# A nanobody against an IPExxxVDY family protein

The target, an IPExxxVDY family protein or one domain of it: MIGKLKQRSIEKIYNKTIDKKVNKNHNLNKVQKVLILLDNESLENVMIANLVNVLSFKKESIDVLVYKEFLKKEDISPLFFTKKDIGLNASLKSDNLKNFVRNDYDLLINYIKTPNLYTNMITLLSKANLKAGFADIDDRLYDIVVADEGLNEAVLNKELKKYLTILNKI

The starting nanobody (VHH), numbered sequentially along its chain: QVQLVESGGGLVQAGGSLRLSCAASGSALRKYAIGWYRQAPGKQRELVAAILLRATTFYADSVKGRFTLSRDNAKNTVYLQMNSLKPEDTAVYYCNVIASSDYWGQGTQVTVSS

The site had two main parts. Target D143 and the strand after it, I144 and V145, lay by the binder's CDR2. There, binder L52, L53, R54 and T56 surrounded D143, which made a backbone hydrogen bond with L53, a salt bridge with R54 and a hydrogen bond with T56. Nearby, a target helix carrying K162, Y163, I166 and L167 met binder I98 and A99 in CDR3, L47 in the framework, and L52 and F58 in CDR2.

All structures and binding outcomes here came from a computer model, and none was measured. Each mutant was built on the best design so far and compared with it.

## The target helix and the neighboring strand

With A99K in CDR3, predicted affinity fell far below that of the starting design. The alanine had rested against target K162 and Y163. The lysine kept the Y163 contact and formed a salt bridge with target E159, but no longer lay against K162. A long, positive side chain may have been hard to accommodate beside a target lysine, even with an acidic partner in reach.

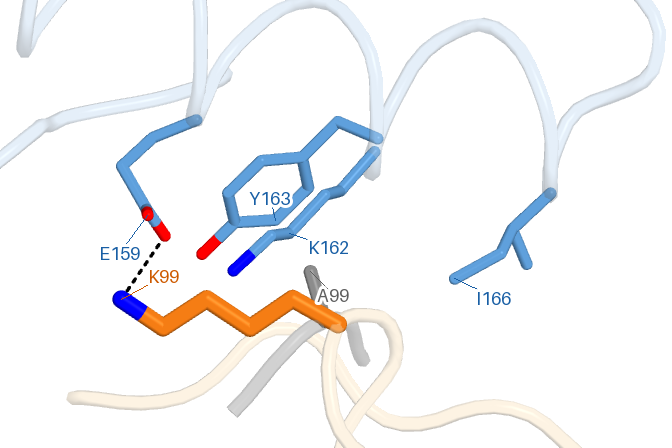
A99K near target E159, K162, Y163 and I166, with the old side chain in gray, the new one in orange and target residues in blue. The close-ups each come from a single predicted structure, whose polar contacts are dashed; the text follows the consensus of the predictions, so the two can differ.

L53F, in CDR2, had a strongly unfavorable effect on modelled binding. The leucine had touched target D143 and V145 while its backbone hydrogen-bonded to that of D143. The phenylalanine lay against target I144, V145 and Y163, but the backbone bond was gone, as was the contact between binder R54 and target K131. The larger ring probably displaced the loop, giving up a precisely aligned bond for new hydrophobic contact.

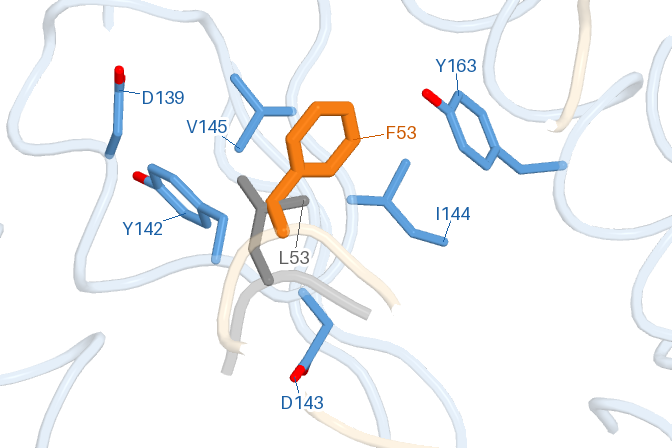
L53F beside target D143, I144, V145 and Y163.

With F58S, also in CDR2, the nanobody likely ranked higher as a binder, and this mutant became the best design so far. The phenylalanine had leaned on target L167, whereas the serine made a hydrogen bond to target K169, just past the helix. A small hydroxyl-bearing side chain seemed to suit this polar edge better than an aromatic ring.

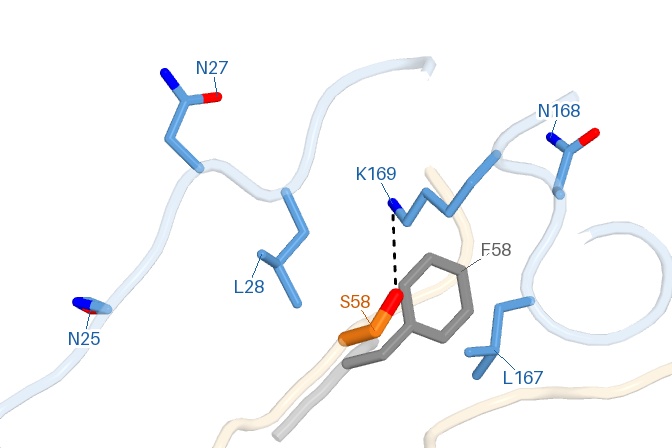
F58S near target L28, L167 and K169.

A99G amounted to a downgrade in predicted binding. The alanine's methyl group had touched target Y163, while the glycine only grazed K162 and I166. Elsewhere, binder K64 gained a contact with target N27. In this design, nothing appeared to make up for the missing methyl.

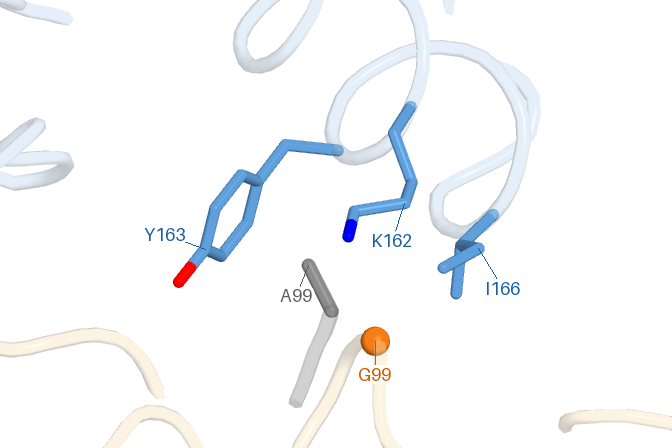
A99G beside target K162, Y163 and I166.

Predicted affinity dropped sharply with I98E in CDR3. The isoleucine had nestled against target Y163 and I166, and the model could not place the mutant reliably. With no trustworthy new contacts to inspect, the likely explanation was general chemistry: a carboxylate pays a high price for giving up water against a hydrophobic surface.

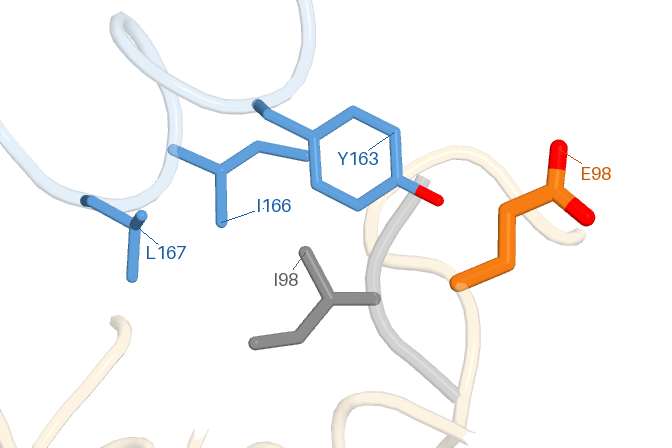
I98E, laid onto the earlier design's pose, near target Y163, I166 and L167.

## CDR1 and the edges of the site

A33I+A55D was favorable for computed binding, and both substitutions were carried forward. In CDR1, the alanine at 33 had scarcely reached target Y163, whereas the isoleucine contacted both Y163 and I144, spanning helix and strand. Binder L52 and L53 also gained contacts with I144. In CDR2, position 55 went from having no consistent partner to brushing target K21 with its aspartate. Fuller hydrophobic packing and an acid near a lysine were both plausible benefits, but this mutant could not separate them.

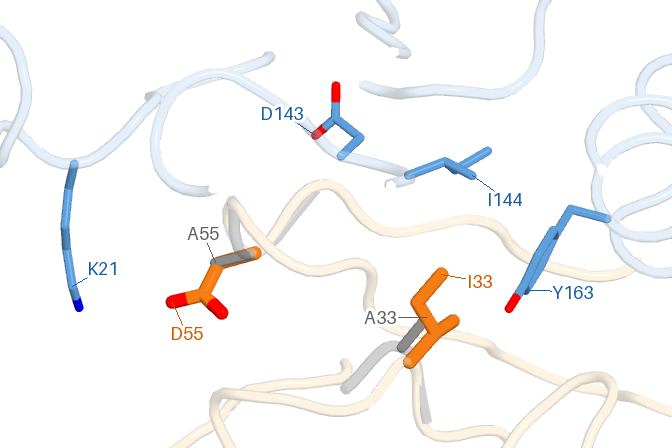
A33I+A55D with target K21, D143, I144 and Y163.

With S58G+Y59S in CDR2, the design was expected to bind far less well than the best so far. The glycine gave up the serine's hydrogen bond to target K169 and only skimmed H26 and L28. The tyrosine at 59 had been in slight contact with target N27, and its replacement made backbone hydrogen bonds with target H26 and L28. Binder L52 also lost its contact with target I144. The new bonds at the edge may have come at the expense of the central fit, though neither substitution could be blamed alone.

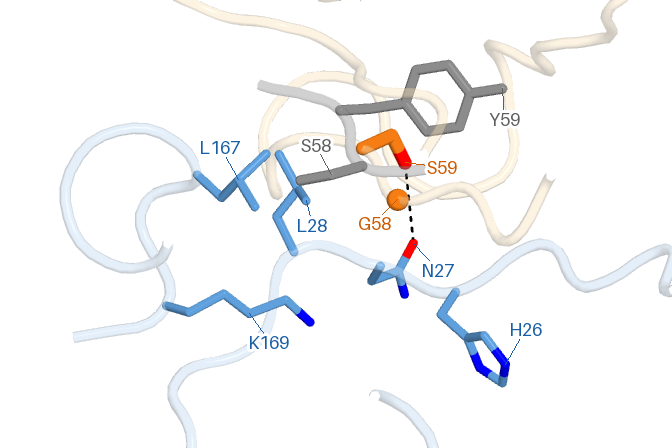
S58G+Y59S near target H26, N27, L28, L167 and K169.

S58F+A99T+S101R represented a step down in modelled binding. The restored phenylalanine touched target L28 and L167 in place of the bond to K169. In CDR3, threonine at 99 contacted target Y163 as alanine had, and neither residue at 101 had a lasting partner. Elsewhere, binder D55 gained a salt bridge with target K21 and binder I98 reached L167, while binder L47 lost L167 and binder L52 lost I144. The result agreed with the earlier preference for serine over phenylalanine at 58, although the other substitutions may have contributed.

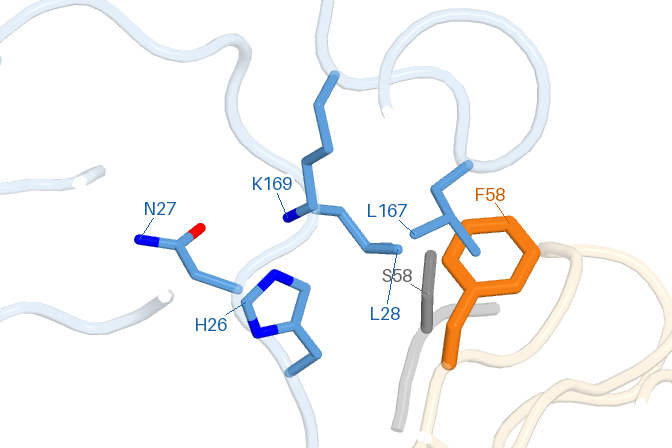
S58F near target L28, L167 and K169.

When A99G was made again, now in the design carrying I33 and D55, predicted affinity stayed about the same, and the alanine was kept. The contact with target Y163 again disappeared, but this time the glycine's backbone formed a hydrogen bond to target K162, which may have offset the loss. The same substitution can have different effects as its surroundings change.

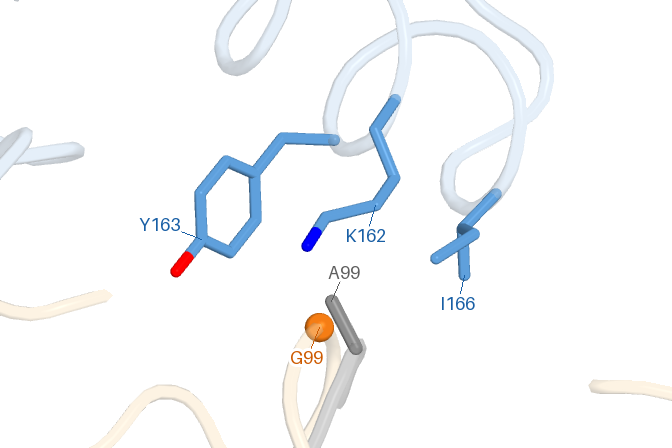
A99G with target K162, Y163 and I166.

A28P+S58T+A99G had a favorable effect on predicted binding and gave a new best design so far. Binder position 28, in CDR1, had no regular target contact as either alanine or proline. Threonine at 58 kept the hydrogen bond to target K169 and also pressed against that lysine, and G99 again exchanged the Y163 contact for a backbone bond to K162. Binder L47 lost its contact with target I166, and binder R54 was no longer close to the like charge of target K24.

Because A99G alone had been neutral in this background, the gain probably involved the other substitutions. Threonine's extra methyl offered a visible explanation, but proline could also have stiffened CDR1, and neither was tested alone.

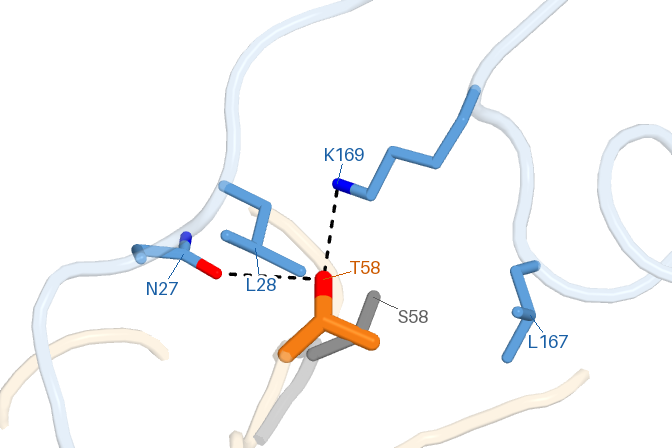
S58T near target N27, L28, L167 and K169.

## CDR2 around target D143

With A50M+L52V+R54G, the nanobody likely ranked far below the best design so far. A50 had lightly touched target L167, L52 had contacted D143, I144 and L167, and R54 had stretched across V22, K131, L141, Y142 and D143. The mutant's binding position was too uncertain to assign new contacts. Shortening two well-connected side chains while enlarging a third could have disrupted the fit in several ways.

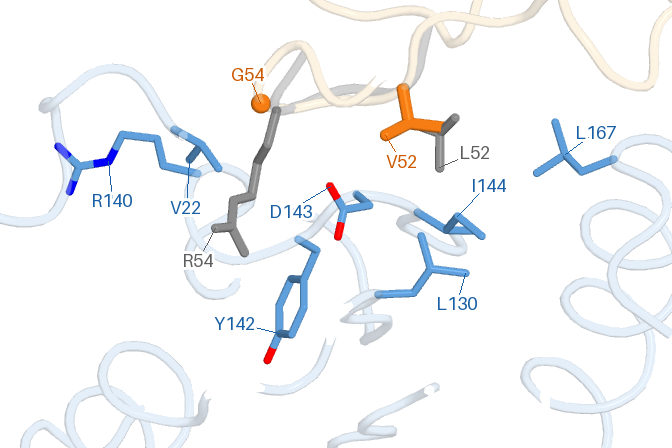
R54G and L52V, laid onto the earlier design's pose, near target V22, Y142, D143, I144 and L167.

D55T counted as a downgrade in computed binding. The aspartate had made only glancing contact with target K21 and K24, whereas the threonine formed a hydrogen bond to the backbone of target V22. Attraction between charges acts without close contact, so a negative charge near those lysines may have been worth more than the new bond.

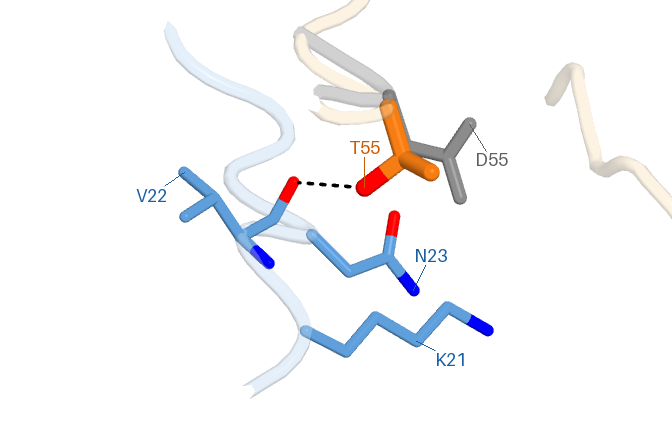
D55T beside target K21, V22 and N23.

Predicted affinity was greatly diminished by L53Y+D55L. The leucine at 53 had lain along target D143, I144 and V145 and made the backbone bond to D143, while the aspartate had sat near K21 and K24. No dependable arrangement of the complex emerged. The mutant combined two kinds of change that had each fared poorly alone, an aromatic ring at 53 and loss of the charge at 55, so either or both could have been responsible.

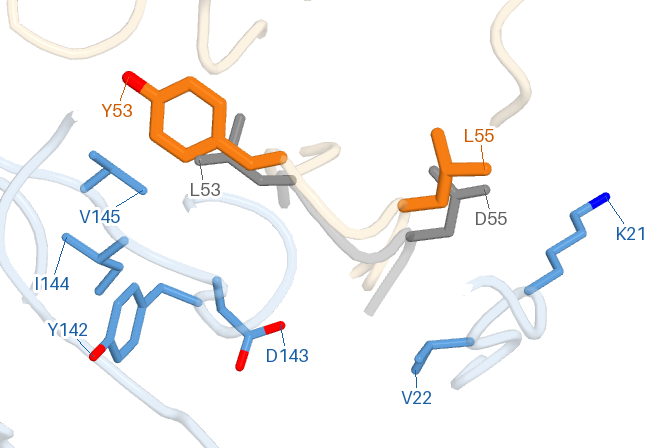
L53Y+D55L with target K21, V22, D143, I144 and V145.

R54Y+G99Q was strongly unfavorable for modelled binding. The tyrosine contacted target D139 and R140, abandoning the arginine's broad footprint around Y142 and D143. In CDR3, the glutamine touched target K162, Y163 and I166 but lacked the glycine's backbone bond to K162. The arginine's reach may have mattered despite the like charge of nearby target K131, though the result also fitted the earlier difficulty with a long side chain at 99.

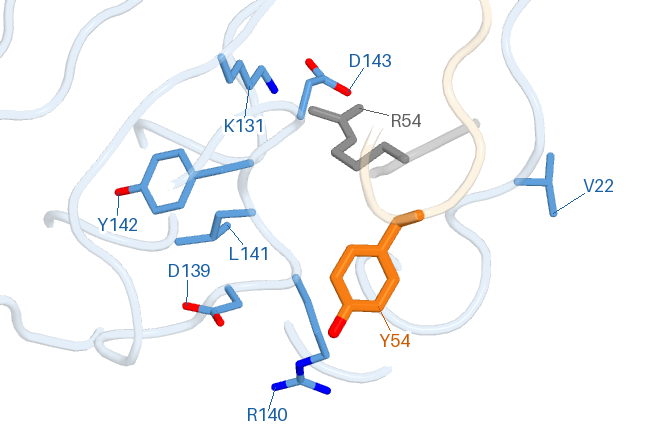
R54Y among target K131, D139, R140, Y142 and D143.

With L52I, the design was predicted to be a much weaker binder. The leucine had linked target D143 and I144 to L167 on the helix, and the model found no convincing placement for the mutant. Isoleucine has the same size and similar hydrophobicity but branches closer to the backbone, which suggested that this position depended on exact shape. Valine, tried here earlier in a combination, shares that branching.

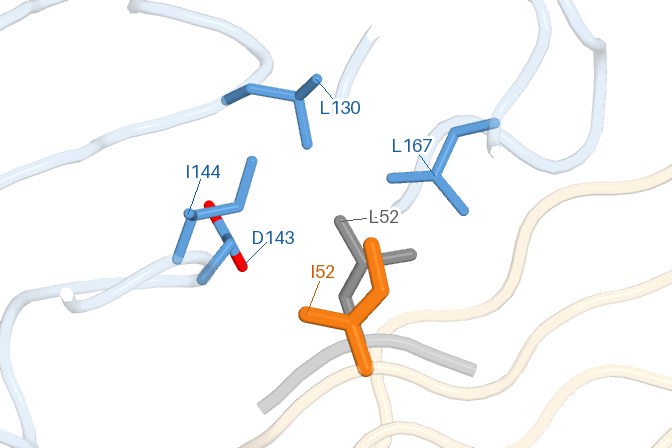
L52I near target L130, D143, I144 and L167.

L52I+D55Y likewise amounted to a large downgrade in expected binding. It replaced the leucine that contacted target D143, I144 and L167 and the aspartate near K21 and K24, and the resulting complex was again uncertain. Since L52I alone had produced a large drop, this mutant said little about tyrosine at 55.

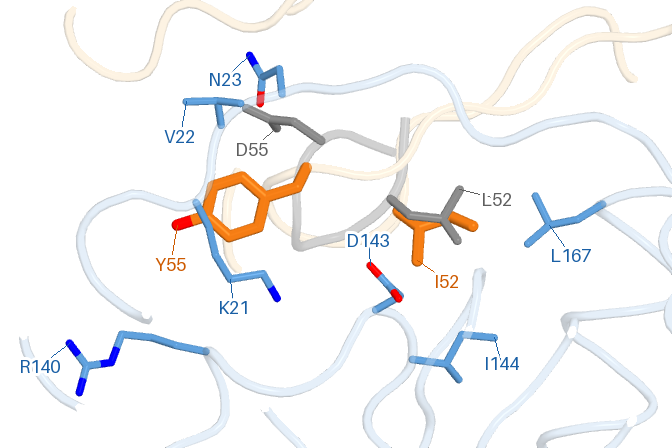
L52I+D55Y with target K21, V22, D143, I144 and L167.

T57L left predicted affinity essentially unchanged and was not carried forward. The threonine had just brushed target L28, and the leucine did little more against N25 and L28. A hydrophobic side chain probably had little to gain at a position with so little surface to bury against.

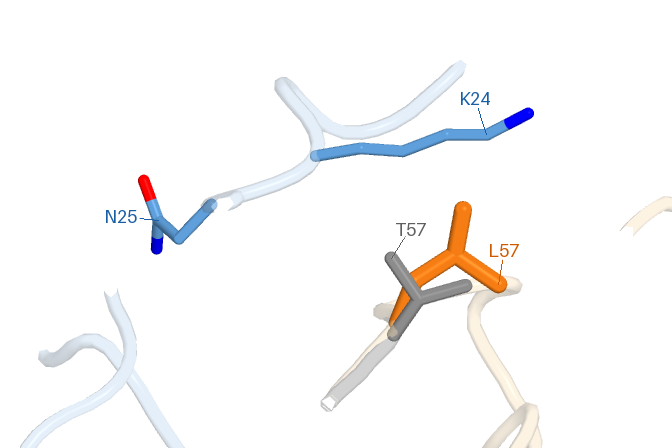
T57L near target K24 and N25.

## The complete interface

The best design overall carried A28P+A33I+A55D+F58T+A99G relative to the start. It was predicted to bind far better than the starting nanobody, and its interface was modelled with confidence.

Its sequence: QVQLVESGGGLVQAGGSLRLSCAASGSPLRKYIIGWYRQAPGKQRELVAAILLRDTTTYADSVKGRFTLSRDNAKNTVYLQMNSLKPEDTAVYYCNVIGSSDYWGQGTQVTVSS

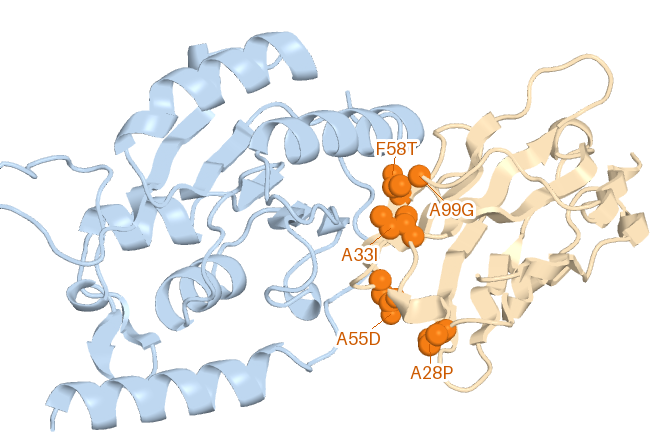
The whole final complex, with the target in pale blue, the binder in pale orange and the side chains that differ from the start as orange spheres.

The predictions favored a closely fitted hydrophobic center. Binder L52 spanned target I144 and L167, L53 lay along the strand with its backbone bonded to target D143, and I98 covered target Y163 and I166. Binder I33, which arrived together with D55, joined target I144 to Y163, and framework L47 supported the contact with L167.

Around that center, the predictions favored polar residues matched to their neighbors: a small hydroxyl-bearing side chain at binder position 58 for target K169, and aspartate at 55 near target K21 and K24. Binder R54 and T56 remained against target D143, although neither was changed alone. Glycine or alanine suited position 99, depending on the background, while position 57 accepted either threonine or leucine.

The predictions argued against branching near the backbone at 52, aromatic rings at 53, an acidic residue at 98, long side chains at 99 and loss of the negative charge at 55. A new hydrogen bond or salt bridge did not guarantee better predicted binding, especially when it displaced an existing contact with the target's strand or helix.